Antibody Fv design against HNS binding protein

Target, HNS binding protein: MAITKRFKVSFEMTVKVDSETEVMIQERILDLARSVRDGESVSAQDKELLVQALTHGADGVVAFAVKQGIRNEIREMGSEHHGEGIKFSPATIREVK

Starting Fv, with heavy (HC) and light (LC) chains each numbered sequentially: VH: QVQLQQPGTDLVKPGASVKLSCKASGYFAILALIHWVKQRPGQGLEWIGNIYLSSGKLNQNEKFKNKATLTVDKSSSTAYMHLSSLTSEDSAVYYCAILLRRFNYWGQGTTLTVSS VL: DIVMTQSQKFMSTSVGDRVSVTCKASQNVGNYVAWYQQKPGQSPKALIYSASNRHSGVPDRFTGSGSGTDFTLTISDVQSEDLTEYFCEQSYSLPLTFGGGTKLEIK

Here is the predicted structure of the unmutated complex.
Amino acid sequence: MAITKRFKVSFEMTVKVDSETEVMIQERILDLARSVRDGESVSAQDKELLVQALTHGADGVVAFAVKQGIRNEIREMGSEHHGEGIKFSPATIREVK
Amino acid sequence: QVQLQQPGTDLVKPGASVKLSCKASGYFAILALIHWVKQRPGQGLEWIGNIYLSSGKLNQNEKFKNKATLTVDKSSSTAYMHLSSLTSEDSAVYYCAILLRRFNYWGQGTTLTVSS
Amino acid sequence: DIVMTQSQKFMSTSVGDRVSVTCKASQNVGNYVAWYQQKPGQSPKALIYSASNRHSGVPDRFTGSGSGTDFTLTISDVQSEDLTEYFCEQSYSLPLTFGGGTKLEIK
Repeated sequence: MAITKRFKVSFEMTVKVDSETEVMIQERILDLARSVRDGESVSAQDKELLVQALTHGADGVVAFAVKQGIRNEIREMGSEHHGEGIKFSPATIREVK
Repeated sequence: QVQLQQPGTDLVKPGASVKLSCKASGYFAILALIHWVKQRPGQGLEWIGNIYLSSGKLNQNEKFKNKATLTVDKSSSTAYMHLSSLTSEDSAVYYCAILLRRFNYWGQGTTLTVSS
Repeated sequence: DIVMTQSQKFMSTSVGDRVSVTCKASQNVGNYVAWYQQKPGQSPKALIYSASNRHSGVPDRFTGSGSGTDFTLTISDVQSEDLTEYFCEQSYSLPLTFGGGTKLEIK
């Protein structure tokens, strides 16, 4: 006899960006823009990062990085437990204002 | 903040292969573009290539296309460089680095010794 | 590939002196030049970005200048800890390329 149950999980997190990380983020965006201009190998994901920066500034980049980080951790947890019948949907993440 | 961890040393035999690691830590490590740089004793620095931790998309120096293969493990934020068919000319310090205009950070380097 | 040439491999100097390390690019690289310091057994440390801008924490005695093809790192009032190796790097285009290095030695 098999039992299947589904759960919806919600929580809040706070992210603080120190000044060194702010500099890294700013320079990453400028370097990405140069790479796109020069036709260097850049993924669609990294082009989306640039779009977020151009549309929403640093707030967009931070949001993108947080979303990617959480999705990677959820994917890792799902992979770690795959044989145990545990599955995760892609995380839904929204900024709380 | 982003930090890069590399093993300090590795000793291998000629003809073997090795997989060097570069673990990026910090919550924003996913944004990193990791560069690999070779430095032979008493010689200059050579750029091997770079790879995005988020996607595995890469650019590689043609000089190293038959020697080095760059990969990532996205779940652990680790970049890897596989070196094949090792010879004494591959004995060097191998750095991983983030090389941005105003943000420039180098791992401590892995000293690879290829010796019979 | 863009070749970065540091014509002097060794330079002799004394504490308190002013010394200039030069770097020539094989083609115009704009201001996409960085300067690094490397002490024995250590990773490179960036001193200058965009040809003339000091990284945070780099002493005022380090000055970068030049654009296009000719670049200079000037160290005024040389200190004993400055007697080590310096190299330039271009980031105008891939592959990234580095100068061969210039070692400052005690006179």

All structures and binding effects here are computed predictions, and confirming them would take experiments.

Variant 1. HC Lys57→Phe, in CDR-H2, is predicted to bind worse than the starting design, which remains the template. The lysine lies against target loop residues Val42 and Ser43. The variant has no reliable modelled position on the target, so the cause is unclear.

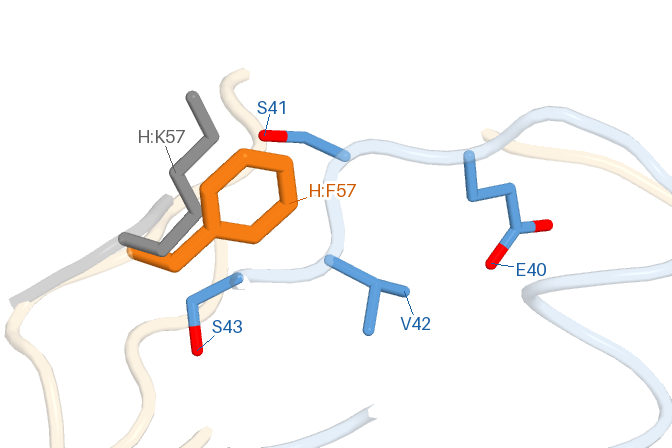
HC Lys57→Phe overlaid on the template pose near target Val42 and Ser43, with the old side chain gray, the new one orange and target residues blue. The close-ups each come from a single predicted structure, whose polar contacts are dashed; only those that persist from model to model count as bonds in the text.

Variant 2. HC Leu100→Phe, in CDR-H3, is disfavored by the calculation. Leucine rests on target helix residues Glu27, Arg28 and Asp31. The ring's contacts cannot be assigned with confidence, and the template stands.

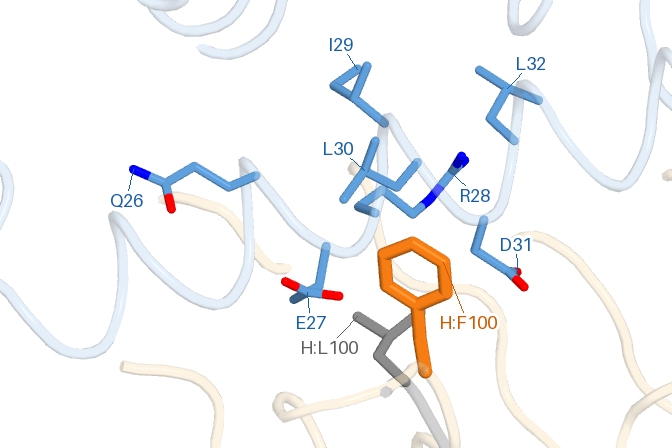
HC Leu100→Phe overlaid on the template pose beside target Glu27, Arg28 and Asp31.

Variant 3. With HC Tyr27→Leu + Ile30→Trp + Lys57→Phe + Phe103→Tyr, predicted affinity rises. In CDR-H1, HC Leu27 trades target Met13 and Val66 for Val15, Gly69 and Ile70. HC Trp30 keeps target Ala65 and Gln68, adds Phe64 and hydrogen-bonds to the Ala65 backbone. HC Phe57 adds target Ser41, while HC Tyr103 in CDR-H3 keeps Met24 but loses Glu20. No single mutation can be credited, and Phe57 was disfavored alone. All four enter the template.

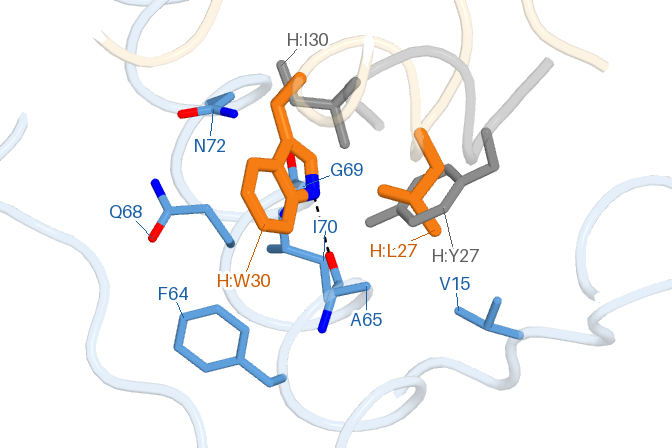
HC Ile30→Trp and Tyr27→Leu with target Val15, Phe64, Ala65, Gln68, Gly69 and Ile70.

Variant 4. HC Phe28→Thr + Ser54→Gln + Tyr103→Phe + LC Ser91→Tyr is predicted to bind much worse and is dropped. In the template, HC Phe28 fills a mostly nonpolar patch of target Val17, Thr21, Ile25, Ala65 and Val66. HC Ser54 hydrogen-bonds to target Gln45, HC Tyr103 touches Met24, and LC Ser91 has no lasting contact. Threonine may underfill the patch, but the pose is uncertain and the four effects are inseparable.

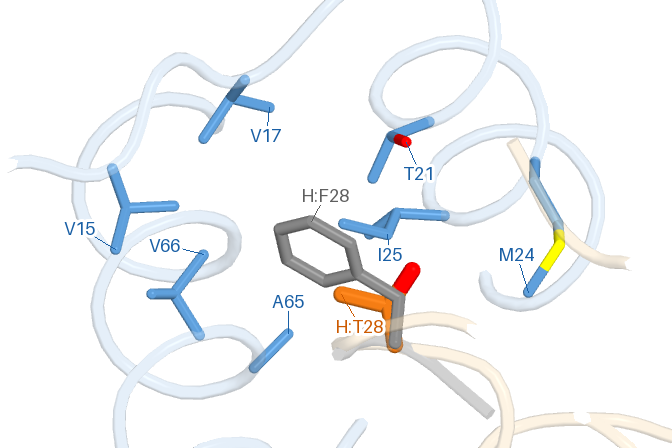
HC Phe28→Thr among target Val17, Thr21, Ile25, Ala65 and Val66.

Variant 5. For HC Trp30→Phe, predicted affinity is lower, so tryptophan stays. No dependable pose emerges. Phenylalanine offers less surface to target Phe64, Ala65 and Gln68 and lacks a ring NH to donate to the Ala65 backbone; either could matter.

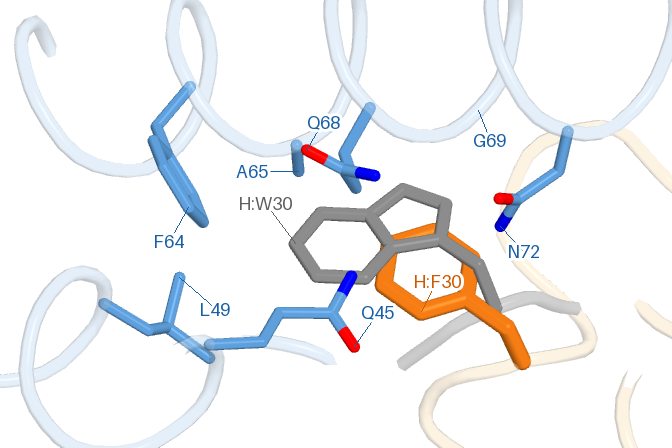
HC Trp30→Phe beside target Phe64, Ala65 and Gln68.

Variant 6. HC Leu100→Phe, now on the template from variant 3, is favored by the calculation and carried forward. The ring keeps leucine's contacts with target Glu27, Arg28 and Asp31 and also reaches Met24, while HC Tyr52 gains contact with Asp31. Broader coverage of the helix plausibly helps, but variant 2 suggests that the benefit depends on the other mutations present.

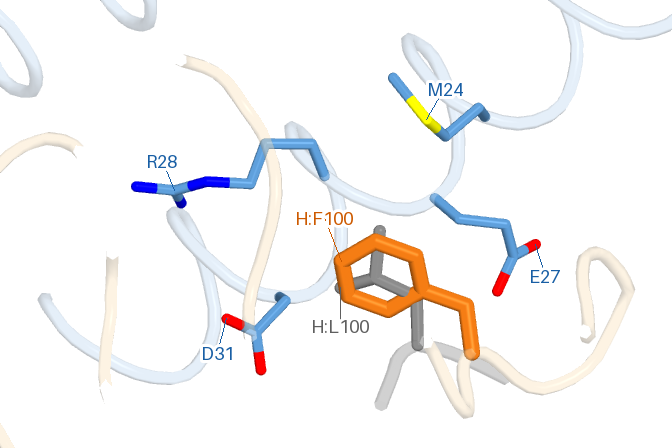
HC Leu100→Phe against target Met24, Glu27, Arg28 and Asp31.

Variant 7. With HC Tyr52→Glu, in CDR-H2, predicted affinity falls sharply. Tyrosine lies against target Arg28 and Asp31 and hydrogen-bonds to Asp31. Glutamate forms a salt bridge with Arg28 and a hydrogen bond with Ser43, but brings negative charge near target Asp46. Lost ring packing and repulsion probably outweigh the new bonds. The template keeps tyrosine.

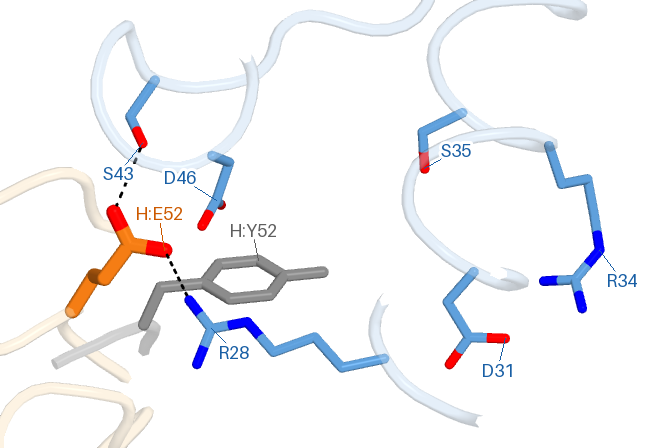
HC Tyr52→Glu among target Arg28, Asp31, Ser43 and Asp46.

Variant 8. HC Tyr103→Phe is strongly disfavored by the calculation and is not kept. Phenylalanine retains target Glu20 and Met24, both touched in the current template, and adds Thr21. Elsewhere, HC Val2, Phe28 and Trp30 lose target Met24, Val17 and Phe64, respectively. The hydroxyl may help seat the Fv, though the local contacts do not explain how.

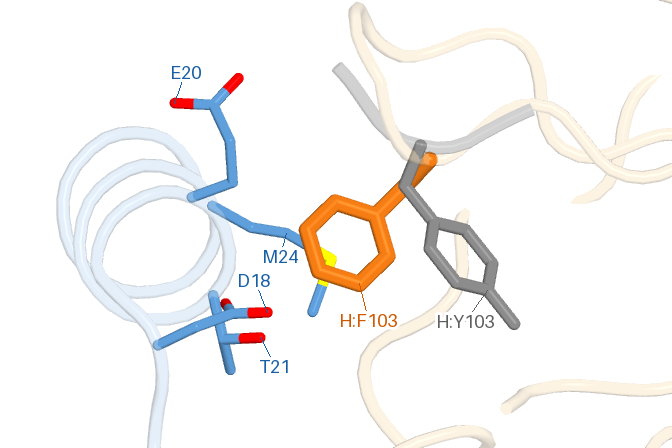
HC Tyr103→Phe near target Glu20, Thr21 and Met24, with the template overlaid on the variant pose.

Variant 9. HC Phe100→Gly is predicted to bind worse. Where the ring spans target Met24, Glu27, Arg28 and Asp31, glycine only grazes Glu27. Hydrogen bonds from the HC Leu31 backbone to target Arg28 and from HC Arg102 to target Gln26 also disappear. The position seems to need bulk, and phenylalanine stays.

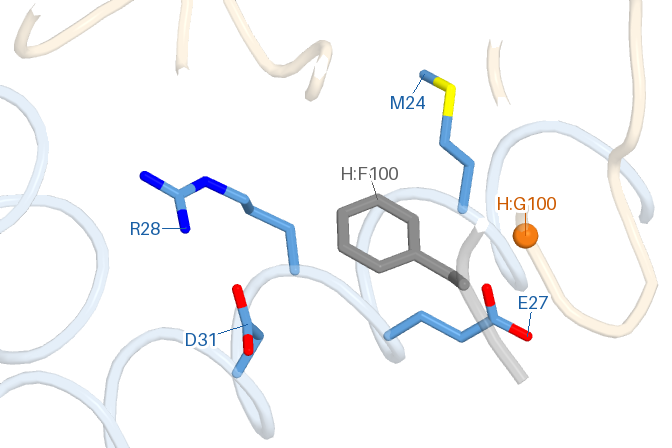
HC Phe100→Gly facing target Met24, Glu27, Arg28 and Asp31.

Variant 10. For HC Tyr52→Asn, predicted affinity is far lower, leaving the template unchanged. The Fv cannot be placed reliably. Since neutral asparagine fares poorly just as glutamate does, charge alone seems insufficient as an explanation; the ring against target Arg28 and Asp31 probably matters.

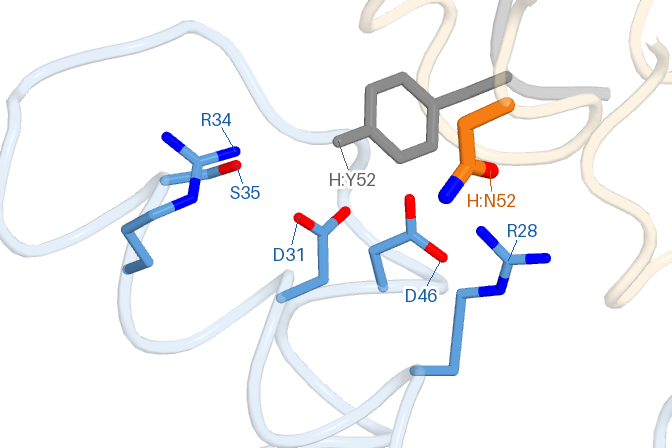
HC Tyr52→Asn near target Arg28, Asp31 and Arg34.

Variant 11. HC Phe28→Leu is predicted to bind much worse and is set aside. Leucine holds target Ala65 and Val66 but misses Val17, Thr21 and Ile25, and HC Arg102 loses its salt bridge to target Glu27. Being hydrophobic is apparently not enough without the size to span both helices.

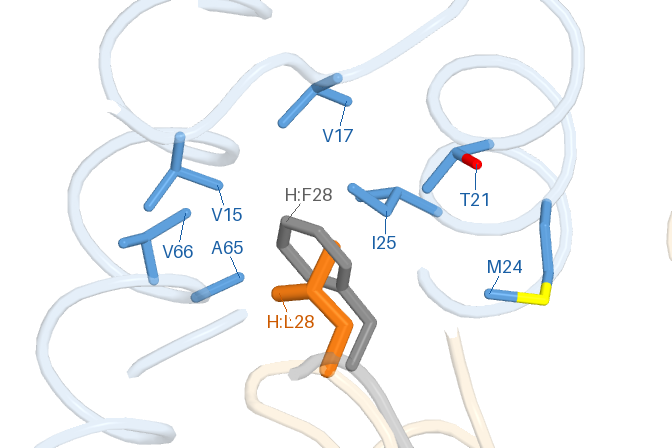
HC Phe28→Leu among target Val17, Thr21, Ile25, Ala65 and Val66.

Variant 12. LC His55→Tyr, in CDR-L2, is predicted to bind better and joins the template. Neither side chain touches the target consistently, although HC Ser55 gains contact with target Val42. The effect may be indirect, and the contacts do not establish its cause.

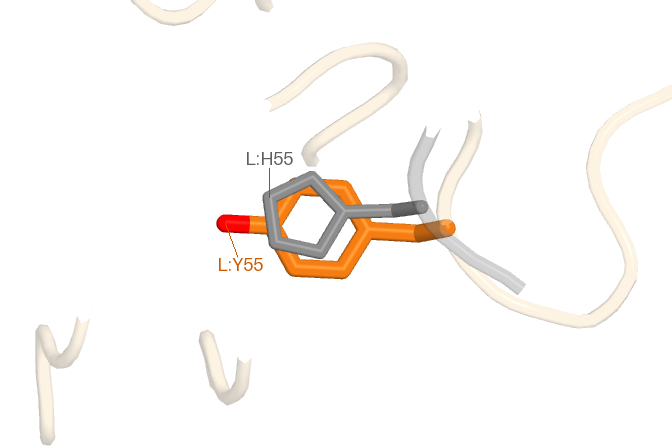
LC His55→Tyr, with no target residue close enough to draw.

Variant 13. With HC Ser55→Met, in CDR-H2, predicted affinity falls steeply. Both side chains meet target Val42 and Ser43, so the longer one gains no new partner, while HC Tyr52 loses a hydrogen bond to target Arg34. The added bulk may disturb the loop. Serine is retained.

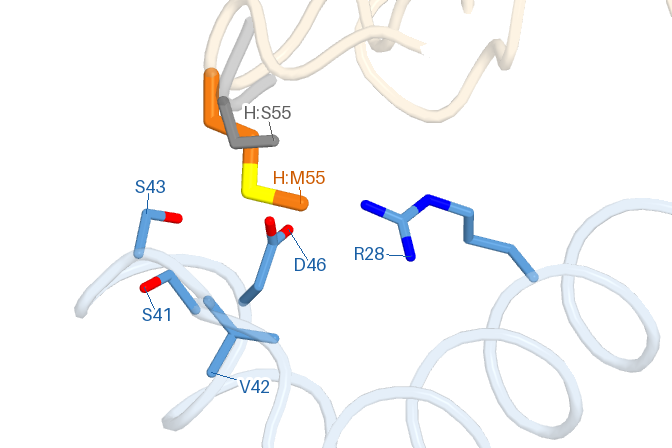
HC Ser55→Met beside target Val42 and Ser43.

Variant 14. HC Leu31→Arg + Ser55→Gly + Phe57→Leu + Arg101→Phe is strongly disfavored by the calculation and discarded. In the template, HC Leu31 contacts target Met24 and Arg28, HC Ser55 and Phe57 line the target loop from Glu40 to Ser43, and the HC Arg101 backbone hydrogen-bonds to target Glu27. Placing arginine beside target Arg28 could be repulsive, but the pose is unresolved and no mutation is isolated.

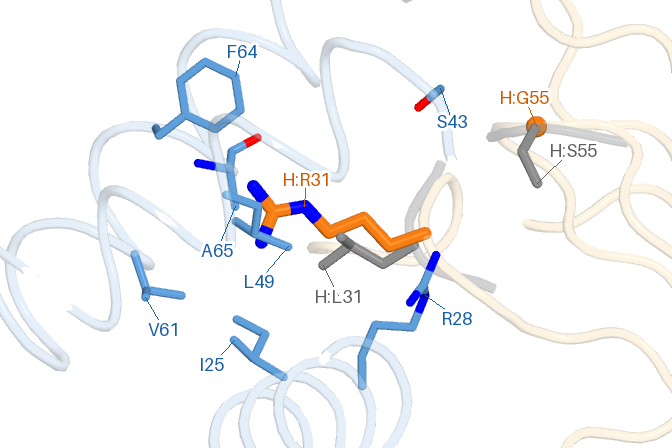
HC Leu31→Arg and Ser55→Gly overlaid on the template pose near target Ile25, Arg28, Ser43 and Leu49.

Variant 15. For HC Trp30→Ile + Phe57→Lys + Phe100→Gly + Tyr103→Phe, predicted affinity is much lower, and the template holds. HC Ile30 loses target Gln45, Leu49, Phe64 and the Ala65 hydrogen bond, while HC Gly100 hardly reaches the helix. HC Lys57 forms salt bridges with target Asp31 and Glu40 but approaches the positive Arg34. HC Phe103 adds target Val23 and Glu27. Lost packing probably outweighs these gains; Gly100 and Phe103 were each disfavored alone.

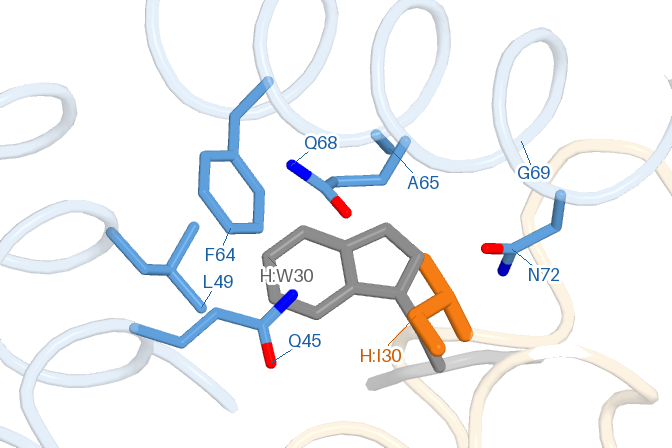
HC Trp30→Ile with target Gln45, Leu49, Phe64, Ala65 and Gln68.

Variant 16. HC Gly26→Arg + Trp30→Leu + Leu31→Phe + Ser55→Thr is predicted to bind far worse and is not adopted. HC Gly26 only brushes target Glu73, whereas HC Trp30, Leu31 and Ser55 all sit against the target. Losing tryptophan's packing and hydrogen bond may contribute, but without a trustworthy pose the cause stays open.

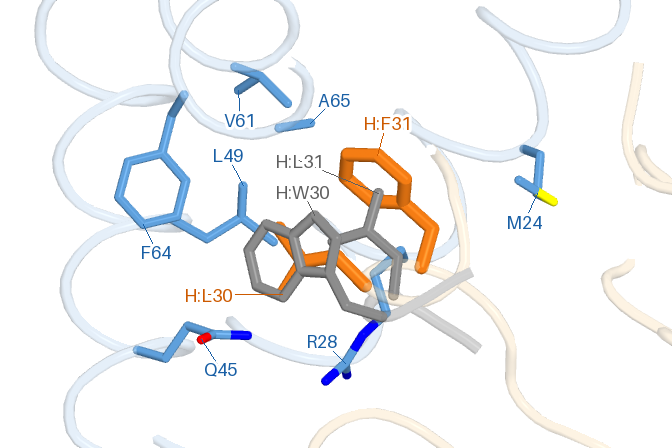
HC Trp30→Leu and Leu31→Phe near target Met24, Arg28, Leu49, Phe64 and Ala65.

Variant 17. With HC Leu33→Asp, in CDR-H1, predicted affinity is essentially unchanged, and the template keeps leucine. Leucine makes only slight contact with target Asp31, and aspartate puts a like charge near it. The position may be too peripheral for either to matter much.

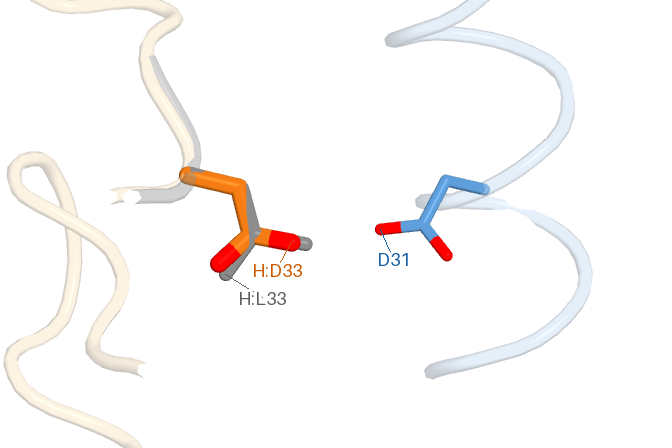
HC Leu33→Asp near target Asp31.

The best design is variant 12, predicted to bind far better than the start, with a confidently modelled interface. It carries HC Tyr27→Leu + Ile30→Trp + Lys57→Phe + Leu100→Phe + Phe103→Tyr + LC His55→Tyr.

Final sequence: VH: QVQLQQPGTDLVKPGASVKLSCKASGLFAWLALIHWVKQRPGQGLEWIGNIYLSSGFLNQNEKFKNKATLTVDKSSSTAYMHLSSLTSEDSAVYYCAILFRRYNYWGQGTTLTVSS VL: DIVMTQSQKFMSTSVGDRVSVTCKASQNVGNYVAWYQQKPGQSPKALIYSASNRYSGVPDRFTGSGSGTDFTLTISDVQSEDLTEYFCEQSYSLPLTFGGGTKLEIK

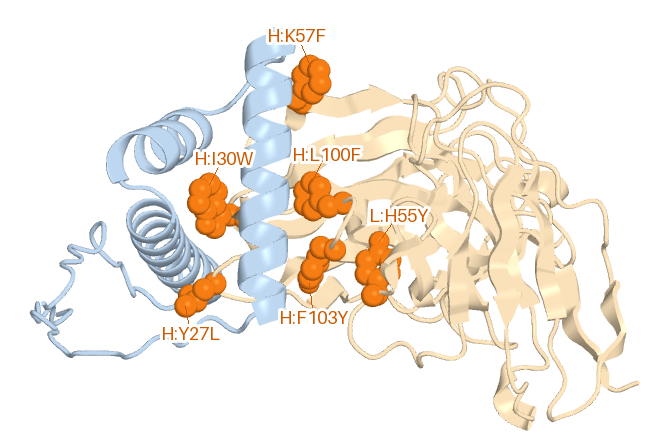
The final complex, with the target pale blue, the Fv pale orange and side chains that differ from the start as orange spheres.

Against this target, the predictions favor an interface carried by HC aromatic side chains. HC Phe28 spans the nonpolar patch around target Val17, Ile25 and Val66, and HC Trp30 combines broad packing with a hydrogen bond to the target Ala65 backbone. HC Tyr52 and Phe100 cover the helix face around target Arg28 and Asp31, although Phe100 is favored only after the mutations of variant 3. HC 103 prefers tyrosine to phenylalanine, and HC 55 prefers small serine to methionine. LC Tyr55 is favored without direct contact. HC Leu27 and Phe57 have support only in combination, and the HC Arg102 salt bridge to target Glu27 is present but untested.

The predictions argue against shrinking the rings at HC 28, 30, 52 and 100, or removing the hydroxyl at HC 103. They also disfavor trading ring packing for salt bridges where the target's acidic and basic residues sit close together.